# Editing a minibinder against ribosomal protein uL5

The target is uL5, a protein of the large ribosomal subunit of Xanthobacter autotrophicus.

Target sequence: MAEATYTPKLRTFYDEVVRPKMIEQFGYKNPMEVPTIDKIVINMGVGEATADTKKVTTAAADLAQIAGQKPVITRARKAISNFKLRENQPVGAKVTLRKARMYEFMDRLVSIALPRVRDFRGLNPKSFDGRGNYAMGVKEHIVFPEINYDRVEQIWGMDIIVCTTAKTDEEARALLKAFNFPFRQ

Starting design, a helical minibinder of 85 residues: GEEEREELKELARRLRRLAKKYGMASNEEKAKKLEKTKDPKKAAEKVVEGMPDAFGAEGMSDEDFRELVEIAIRILEALEKLENQ

Predicted starting complex, target first:
Amino acid sequence: MAEATYTPKLRTFYDEVVRPKMIEQFGYKNPMEVPTIDKIVINMGVGEATADTKKVTTAAADLAQIAGQKPVITRARKAISNFKLRENQPVGAKVTLRKARMYEFMDRLVSIALPRVRDFRGLNPKSFDGRGNYAMGVKEHIVFPEINYDRVEQIWGMDIIVCTTAKTDEEARALLKAFNFPFRQ
Amino acid sequence: GEEEREELKELARRLRRLAKKYGMASNEEKAKKLEKTKDPKKAAEKVVEGMPDAFGAEGMSDEDFRELVEIAIRILEALEKLENQ
């Protein structure tokens, strides 16, 4: 299996540093109970583009560059006349990252993108959903190195959900802290 | 006035809970700002700008989706009343 010779830096870091830290901190009895990162979901909502559907396609292209994977176009479930939306009208783009691509994106997020966030004061440590998943927003997608600021047509925000196998928010927060997520406090 | 401001805060709390439940971080942050702001018109406008992408969310129950749409429409109505004052 060709993939057996390649391991992302953060997967190695999990095996050698994060996992032992989690075991020491929480005393897991079953090694299979030790939390890990399951998937990362990235959504680019382009509500400003509802009058210009070409912008949804452009945003999807930018998301593909950031993620290294083709996104799915998100569409309105039904017509909502107060928002001038038609059923199935494109409203954004979404991608789900797993395994190697997930760890590679996470590395760029923590090491490059978050430090570039304007007036960054740290991630909100309370933005967990009660089931071990963390949700964060990035106001300007241009913080990612894959995006050429000089050629971007419009700046969009991104929603990033880091899904873990942790059963509680406390465990999930500790997992992300061990990966050096820059929480405020 | 005060009636519209209180309604916007209640709608923001409802939106924040839905946004958190479905991992819509941008919508959650906008709702939190609307809930706490002293300038509810501007914050509500930002919430409205973000609603179309939320209408495309997958995995939302039909009940929650109906609530999301109700919240959005009522925010628009409150904004219209504030503009006429």

The site spans a strand surface, including target N43, G45, T74, A135, M136 and D159, and a loop carrying target R77, K78, I80, N82, F83 and L85. Binder helix 2 rests on the strands, helix 4 lies against the loop, and helix 3 reaches both. Residues belong to the binder unless labelled as the target's.

All structures and outcomes here come from computation, and none has been measured in an experiment. Each variant is made from, and compared with, the best design so far, called the template.

## Variant 1: M24I/A25P/D53K/A72L

M24I/A25P/D53K/A72L is predicted to impair binding severely. In the template, M24 grazes target D159, A25 sits against target A135 and M136, D53 meets target G45, and A72 touches target F83. The variant cannot be placed reliably, so its contacts are unknown. Proline may distort the start of helix 2, but no edit is isolated. The starting design remains the template.

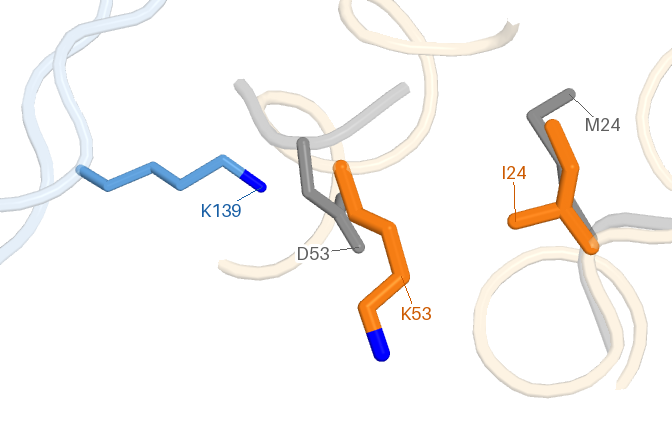
D53K and M24I near target K139, with the old binder overlaid on the new pose, old side chains in gray, new ones in orange and target residues in blue. In every panel, a dashed line is a polar contact in that particular model; the text follows the consensus of the predictions, so the two can differ.

## Variant 2: V48I

With V48I alone, predicted affinity decreases sharply. V48, in helix 3, lies against target F83, and isoleucine adds just one carbon while staying hydrophobic. Even so, no dependable complex emerges. The contacts do not explain so large an effect, and valine stays.

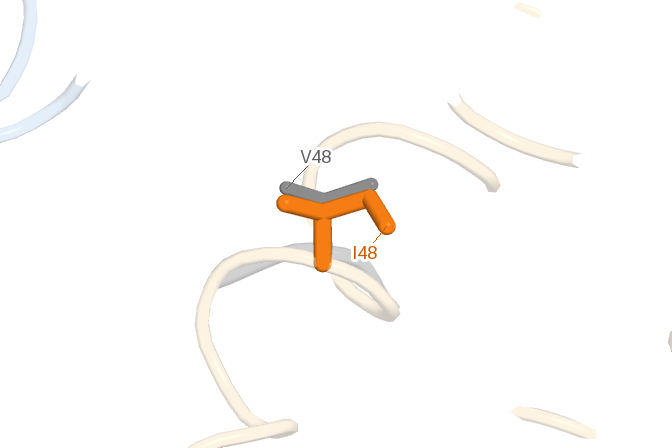
V48I, with the old binder superimposed on the new pose.

## Variant 3: A25S/S26F/V48F/E49Y

Predicted binding is greatly reduced by A25S/S26F/V48F/E49Y. The template's A25 contacts target A135 and M136, the S26 backbone hydrogen-bonds to target D159, V48 touches target F83, and E49 lies near target E48. Three new aromatic rings may crowd the interface, though the pose is too uncertain to show this. The edits are dropped.

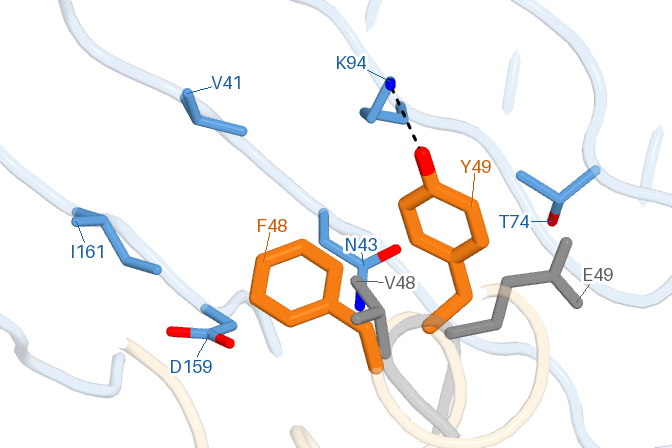
E49Y and V48F with target V41, N43, T74, K94, D159 and I161, the old binder overlaid on the new pose.

## Variant 4: K33H/E49K/I73V

K33H/E49K/I73V is predicted to improve binding. The template places K33 near target K139 and E49 near target E48, both pairings of like charges. Afterwards, H33 in helix 2 has no persistent target contact, and K49 in helix 3 brushes target G47 and E48. In helix 4, V73 keeps isoleucine's contact with target N82.

Relief of charge repulsion is a plausible cause, since histidine is mostly neutral and lysine complements glutamate, but the contributions cannot be separated. This variant becomes the template.

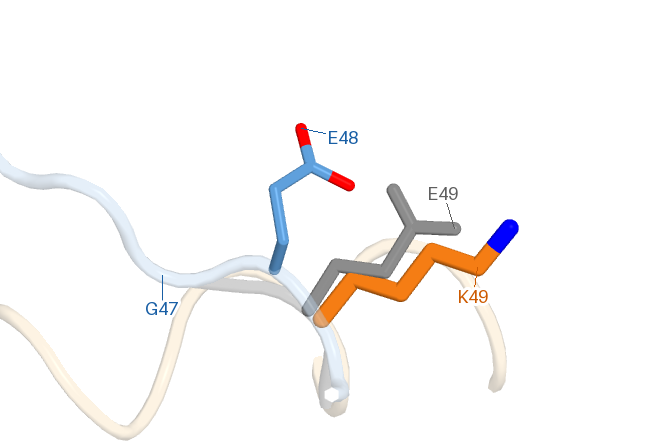
E49K beside target G47 and E48.

## Variant 5: A25K/V69Q/A72I

Predicted affinity falls steeply with A25K/V69Q/A72I. The original residues make compact nonpolar contacts: A25 with target M136, V69 with target I80, and A72 with target F83. A polar glutamine may suit target I80 poorly, and the added charge or branching may also matter. Without a reliable pose these remain guesses, and the template stands.

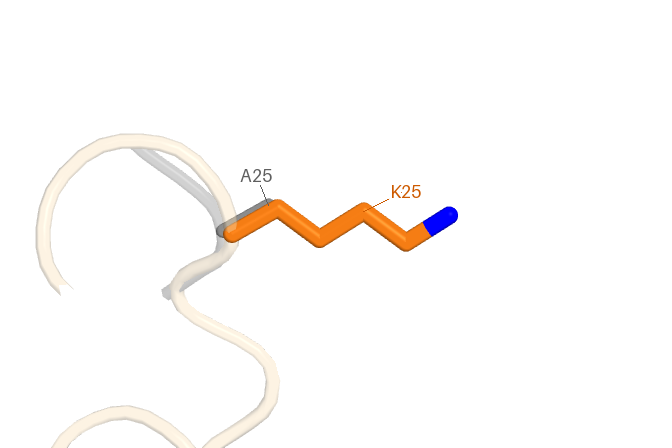
A25K, shown with the old binder aligned to the new pose.

## Variant 6: A25N/K49D/V73L/L76Y

A25N/K49D/V73L/L76Y strongly reduces predicted binding and leaves the binder's placement unresolved. K49D returns a negative charge to the position near target E48, which could restore repulsion. The other edits alter A25 on target M136, V73 on target N82, and L76 on target N82 and F83. Any could contribute, and none is kept.

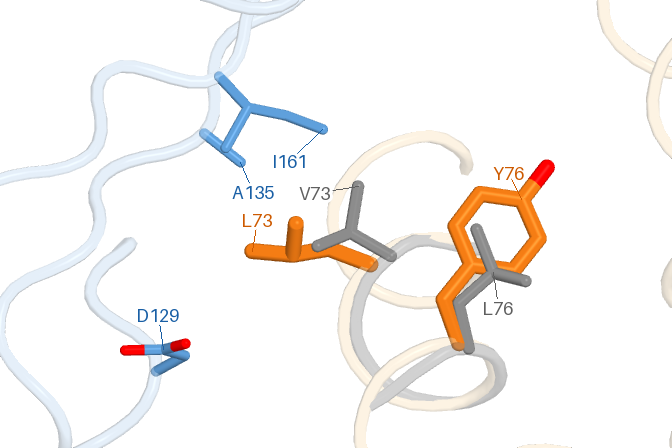
V73L and L76Y with target D129, A135 and I161, the old binder superimposed on the new pose.

## Variant 7: K20Q/A25S/E29K/D62E

For K20Q/A25S/E29K/D62E, predicted affinity decreases greatly. In the template, D62 forms a salt bridge with target R77, K20 skims target K126, F128 and D129, A25 touches target M136, and E29 has no stable partner on the target. Glutamate keeps the charge at position 62, but its extra length might disturb the bridge. No trustworthy pose is available to check this, and the set is discarded.

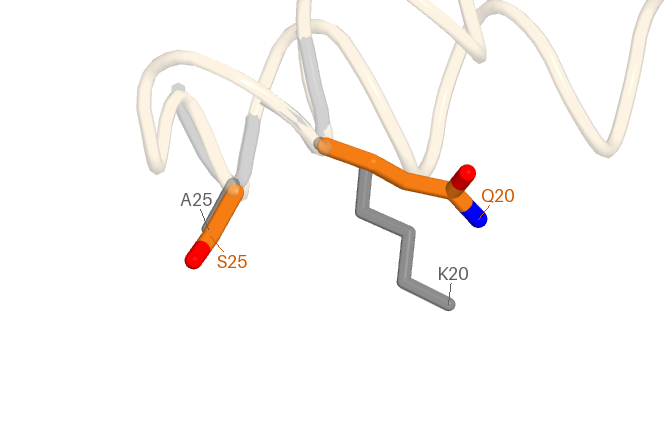
A25S and K20Q, with the old binder overlaid on the new pose.

## Variant 8: D53K

D53K by itself is predicted to impair binding severely. D53, in helix 3, lies against target G45, where the lack of a side chain exposes the strand backbone. A long, positive lysine may fit poorly there, although its contacts cannot be assigned. This agrees with variant 1, which also carries D53K. Aspartate stays.

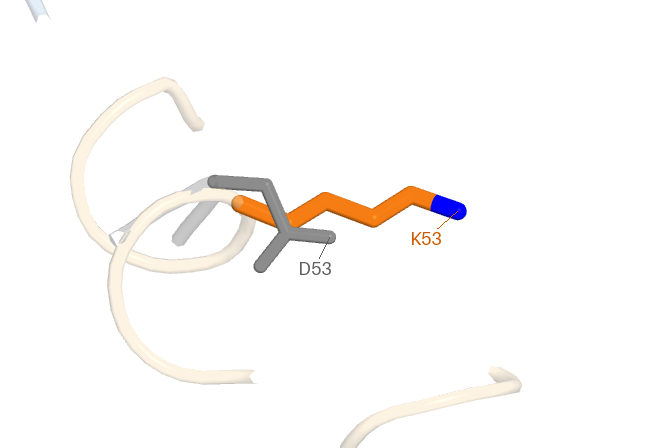
D53K, with the old binder aligned to the new pose.

## Variant 9: A25H

Predicted binding is essentially unchanged by A25H. Histidine keeps alanine's contact with target M136, reaches target G137 and D159, and hydrogen-bonds to both, using its own backbone for the latter. K49 and P52 also gain contacts around target E48. However, S26 loses a hydrogen bond to target D159, and F65 leaves target K78.

The gains and losses may cancel. Position 25 can evidently hold a larger residue, but the template keeps alanine.

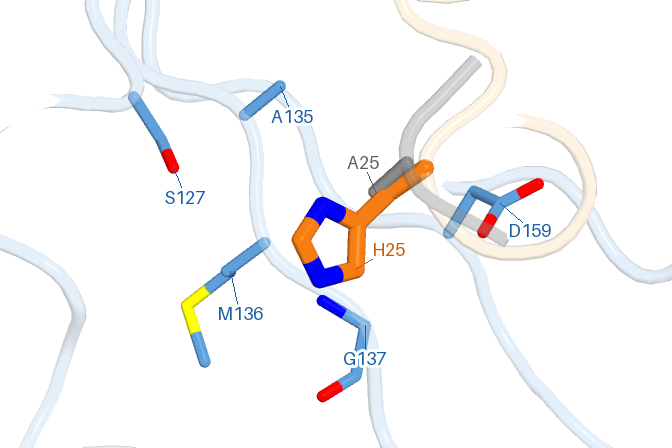
A25H among target S127, A135, M136, G137 and D159.

## Variant 10: Y22F/G23M/E29Y/F55W

Y22F/G23M/E29Y/F55W brings a large decrease in predicted affinity. In the template, Y22 and G23 only graze the strands around target I161, and E29 makes no lasting contact. F55 nestles against target I80, F83 and L85 while its backbone hydrogen-bonds to that of target R77. Tryptophan may be too large for this hydrophobic patch, but the uncertain pose and accompanying edits leave that open. The template is retained.

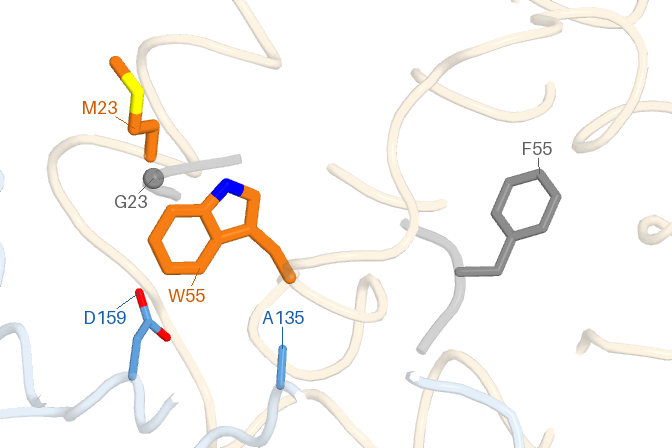
F55W and G23M with target A135 and D159, the old binder overlaid on the new pose.

## Variant 11: Y22V/F55E/A57W/F65W

With Y22V/F55E/A57W/F65W, predicted binding is heavily reduced, and no credible pose results. F55E puts a charge where a ring meets the target's hydrophobic loop residues, which is probably costly. Tryptophans enlarge A57 and F65, both next to target R77, while Y22V shortens a residue near target I161. Their separate effects are unknown, and none carries forward.

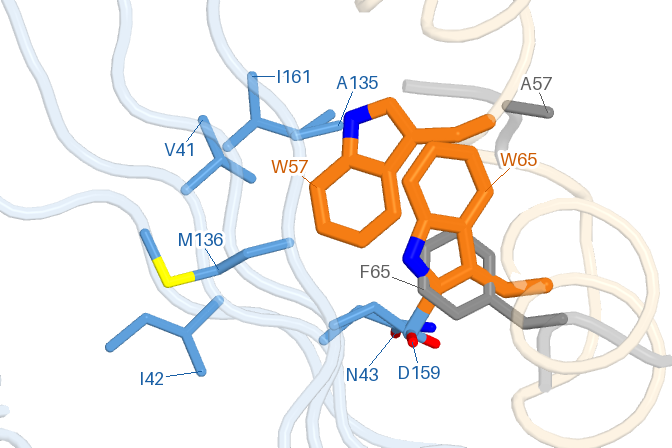
F65W and A57W with target V41, I42, N43, A135, M136, D159 and I161, the old binder aligned to the new pose.

## Variant 12: G23V/M24H/K49Y/A72Y

G23V/M24H/K49Y/A72Y is predicted to impair binding. V23 gains packing against target D129 and I161, whereas H24 loses methionine's light touch on target D159. Y49 only skims target G47, and Y72 still meets target F83.

K20 and P52 gain contacts elsewhere, but M51 and P52 both leave target F83, and S26 loses a hydrogen bond to target D159. The new packing apparently fails to compensate, and the template stays.

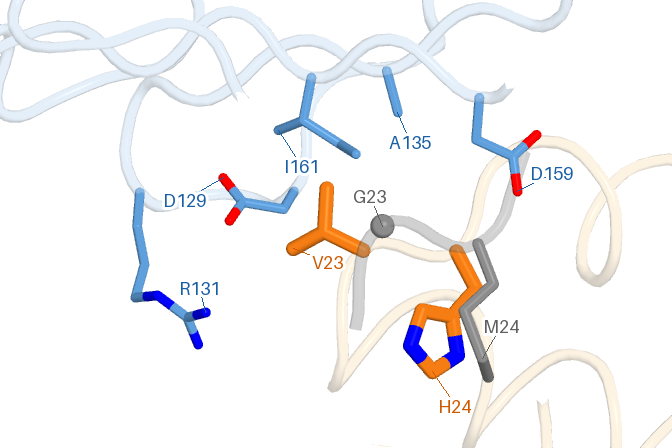
G23V and M24H near target D129, R131, A135, D159 and I161.

## Variant 13: G56I

Predicted affinity increases greatly with G56I. In helix 3, G56 makes only glancing contact with target T74, R75 and V91. Isoleucine settles against target T74, plausibly filling space and burying the threonine's methyl group. As the only edit, it accounts for the gain in this background and enters the template.

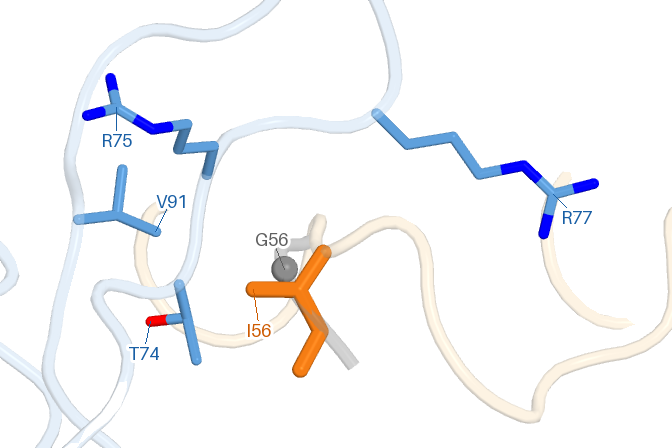
G56I facing target T74, R75, R77 and V91.

## Variant 14: V48I/I56G/V69I

V48I/I56G/V69I reduces predicted binding sharply. I48 engages target F83 more fully than valine, and I69 keeps the contact with target I80, but G56 gives up the packing against target T74. Hydrogen bonds from K20 to target K126 and from A25 and S26 to target D159 disappear, while K49 and D53 gain others. Undoing G56I probably contributes in this setting, though it is not isolated. The edits are rejected.

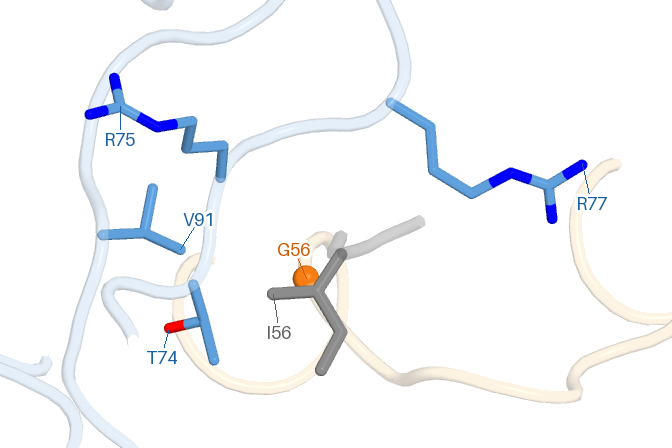
I56G with target T74, R75, R77 and V91.

## Variant 15: V48I

On the current template, V48I leaves predicted binding about the same. Isoleucine firms up valine's marginal contact with target F83, but L76 loses its contact with that ring, suggesting an even trade. The contrast with variant 2 shows that an edit's predicted effect can depend on the surrounding sequence. V48 is kept.

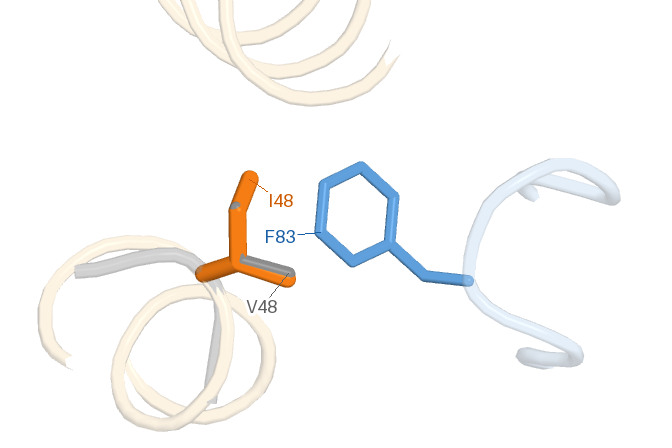
V48I next to target F83.

## Variant 16: K36E/K46E/I56G/R66E

Predicted binding is improved by K36E/K46E/I56G/R66E. Positions 36, 46 and 66, in helices 2, 3 and 4, have no persistent target contact before or after. G56 again trades packing against target T74 for light touches. P52 gains target L85 and loses target F83, while D53 gains a hydrogen bond to target N43 but approaches the like-charged target D159.

These contacts do not clearly explain the gain. The three charge reversals may act through long-range electrostatics or the binder's own fold, outweighing the loss of I56. All four edits carry forward.

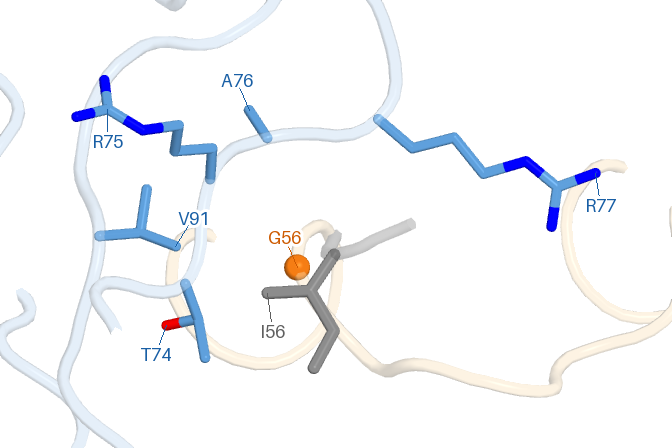
I56G alongside target T74, R75, A76, R77 and V91.

## Final design: K33H/K36E/K46E/E49K/R66E/I73V

Variant 16 is the best overall, with a confidently modelled interface and greatly improved predicted binding relative to the start. Position 56 is back to its original glycine.

Final sequence: GEEEREELKELARRLRRLAKKYGMASNEEKAKHLEETKDPKKAAEEVVKGMPDAFGAEGMSDEDFEELVEIAVRILEALEKLENQ

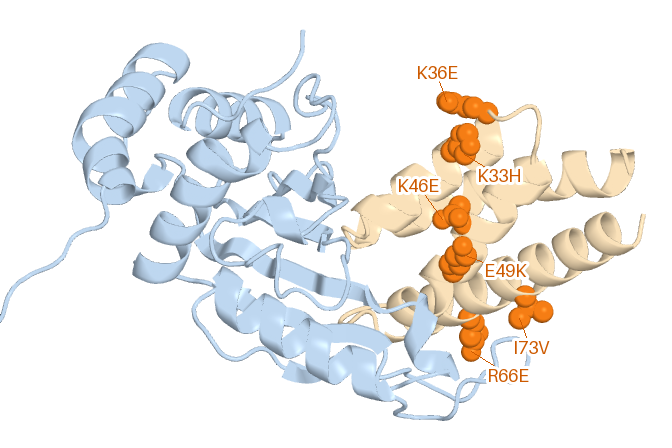
The final complex, with the target in pale blue, the binder in pale orange and side chains that differ from the start as orange spheres.

## What this target wants from a binder

The predictions favor hydrophobic side chains around the target loop. F55 meets target I80, F83 and L85, while V48, M51, A72 and L76 surround target F83. F65, V69 and V73 extend the packing along that loop. Target R77 is held by a salt bridge from D62 and by backbone hydrogen bonds from F55 and M60.

Across the rest of the site, the favored design keeps A25 and S26 hydrogen-bonded to target D159, aspartate at 53 against target N43 and G45, E58 paired with target K94, and K20 bonded to the backbone of target K126 and F128. Isoleucine at 56 helps as a single edit but is not essential.

The predictions also favor removing like-charge pairings at 33 and 49 and placing glutamates at 36, 46 and 66, although both lessons come from grouped edits. Those glutamates remain untested together with I56.

The clearest thing to avoid is lysine at 53. Combinations that replace F55 or add bulk at several interface positions also lower predicted affinity, and added contacts bring no predicted gain in variants where others are lost in exchange, as with A25H.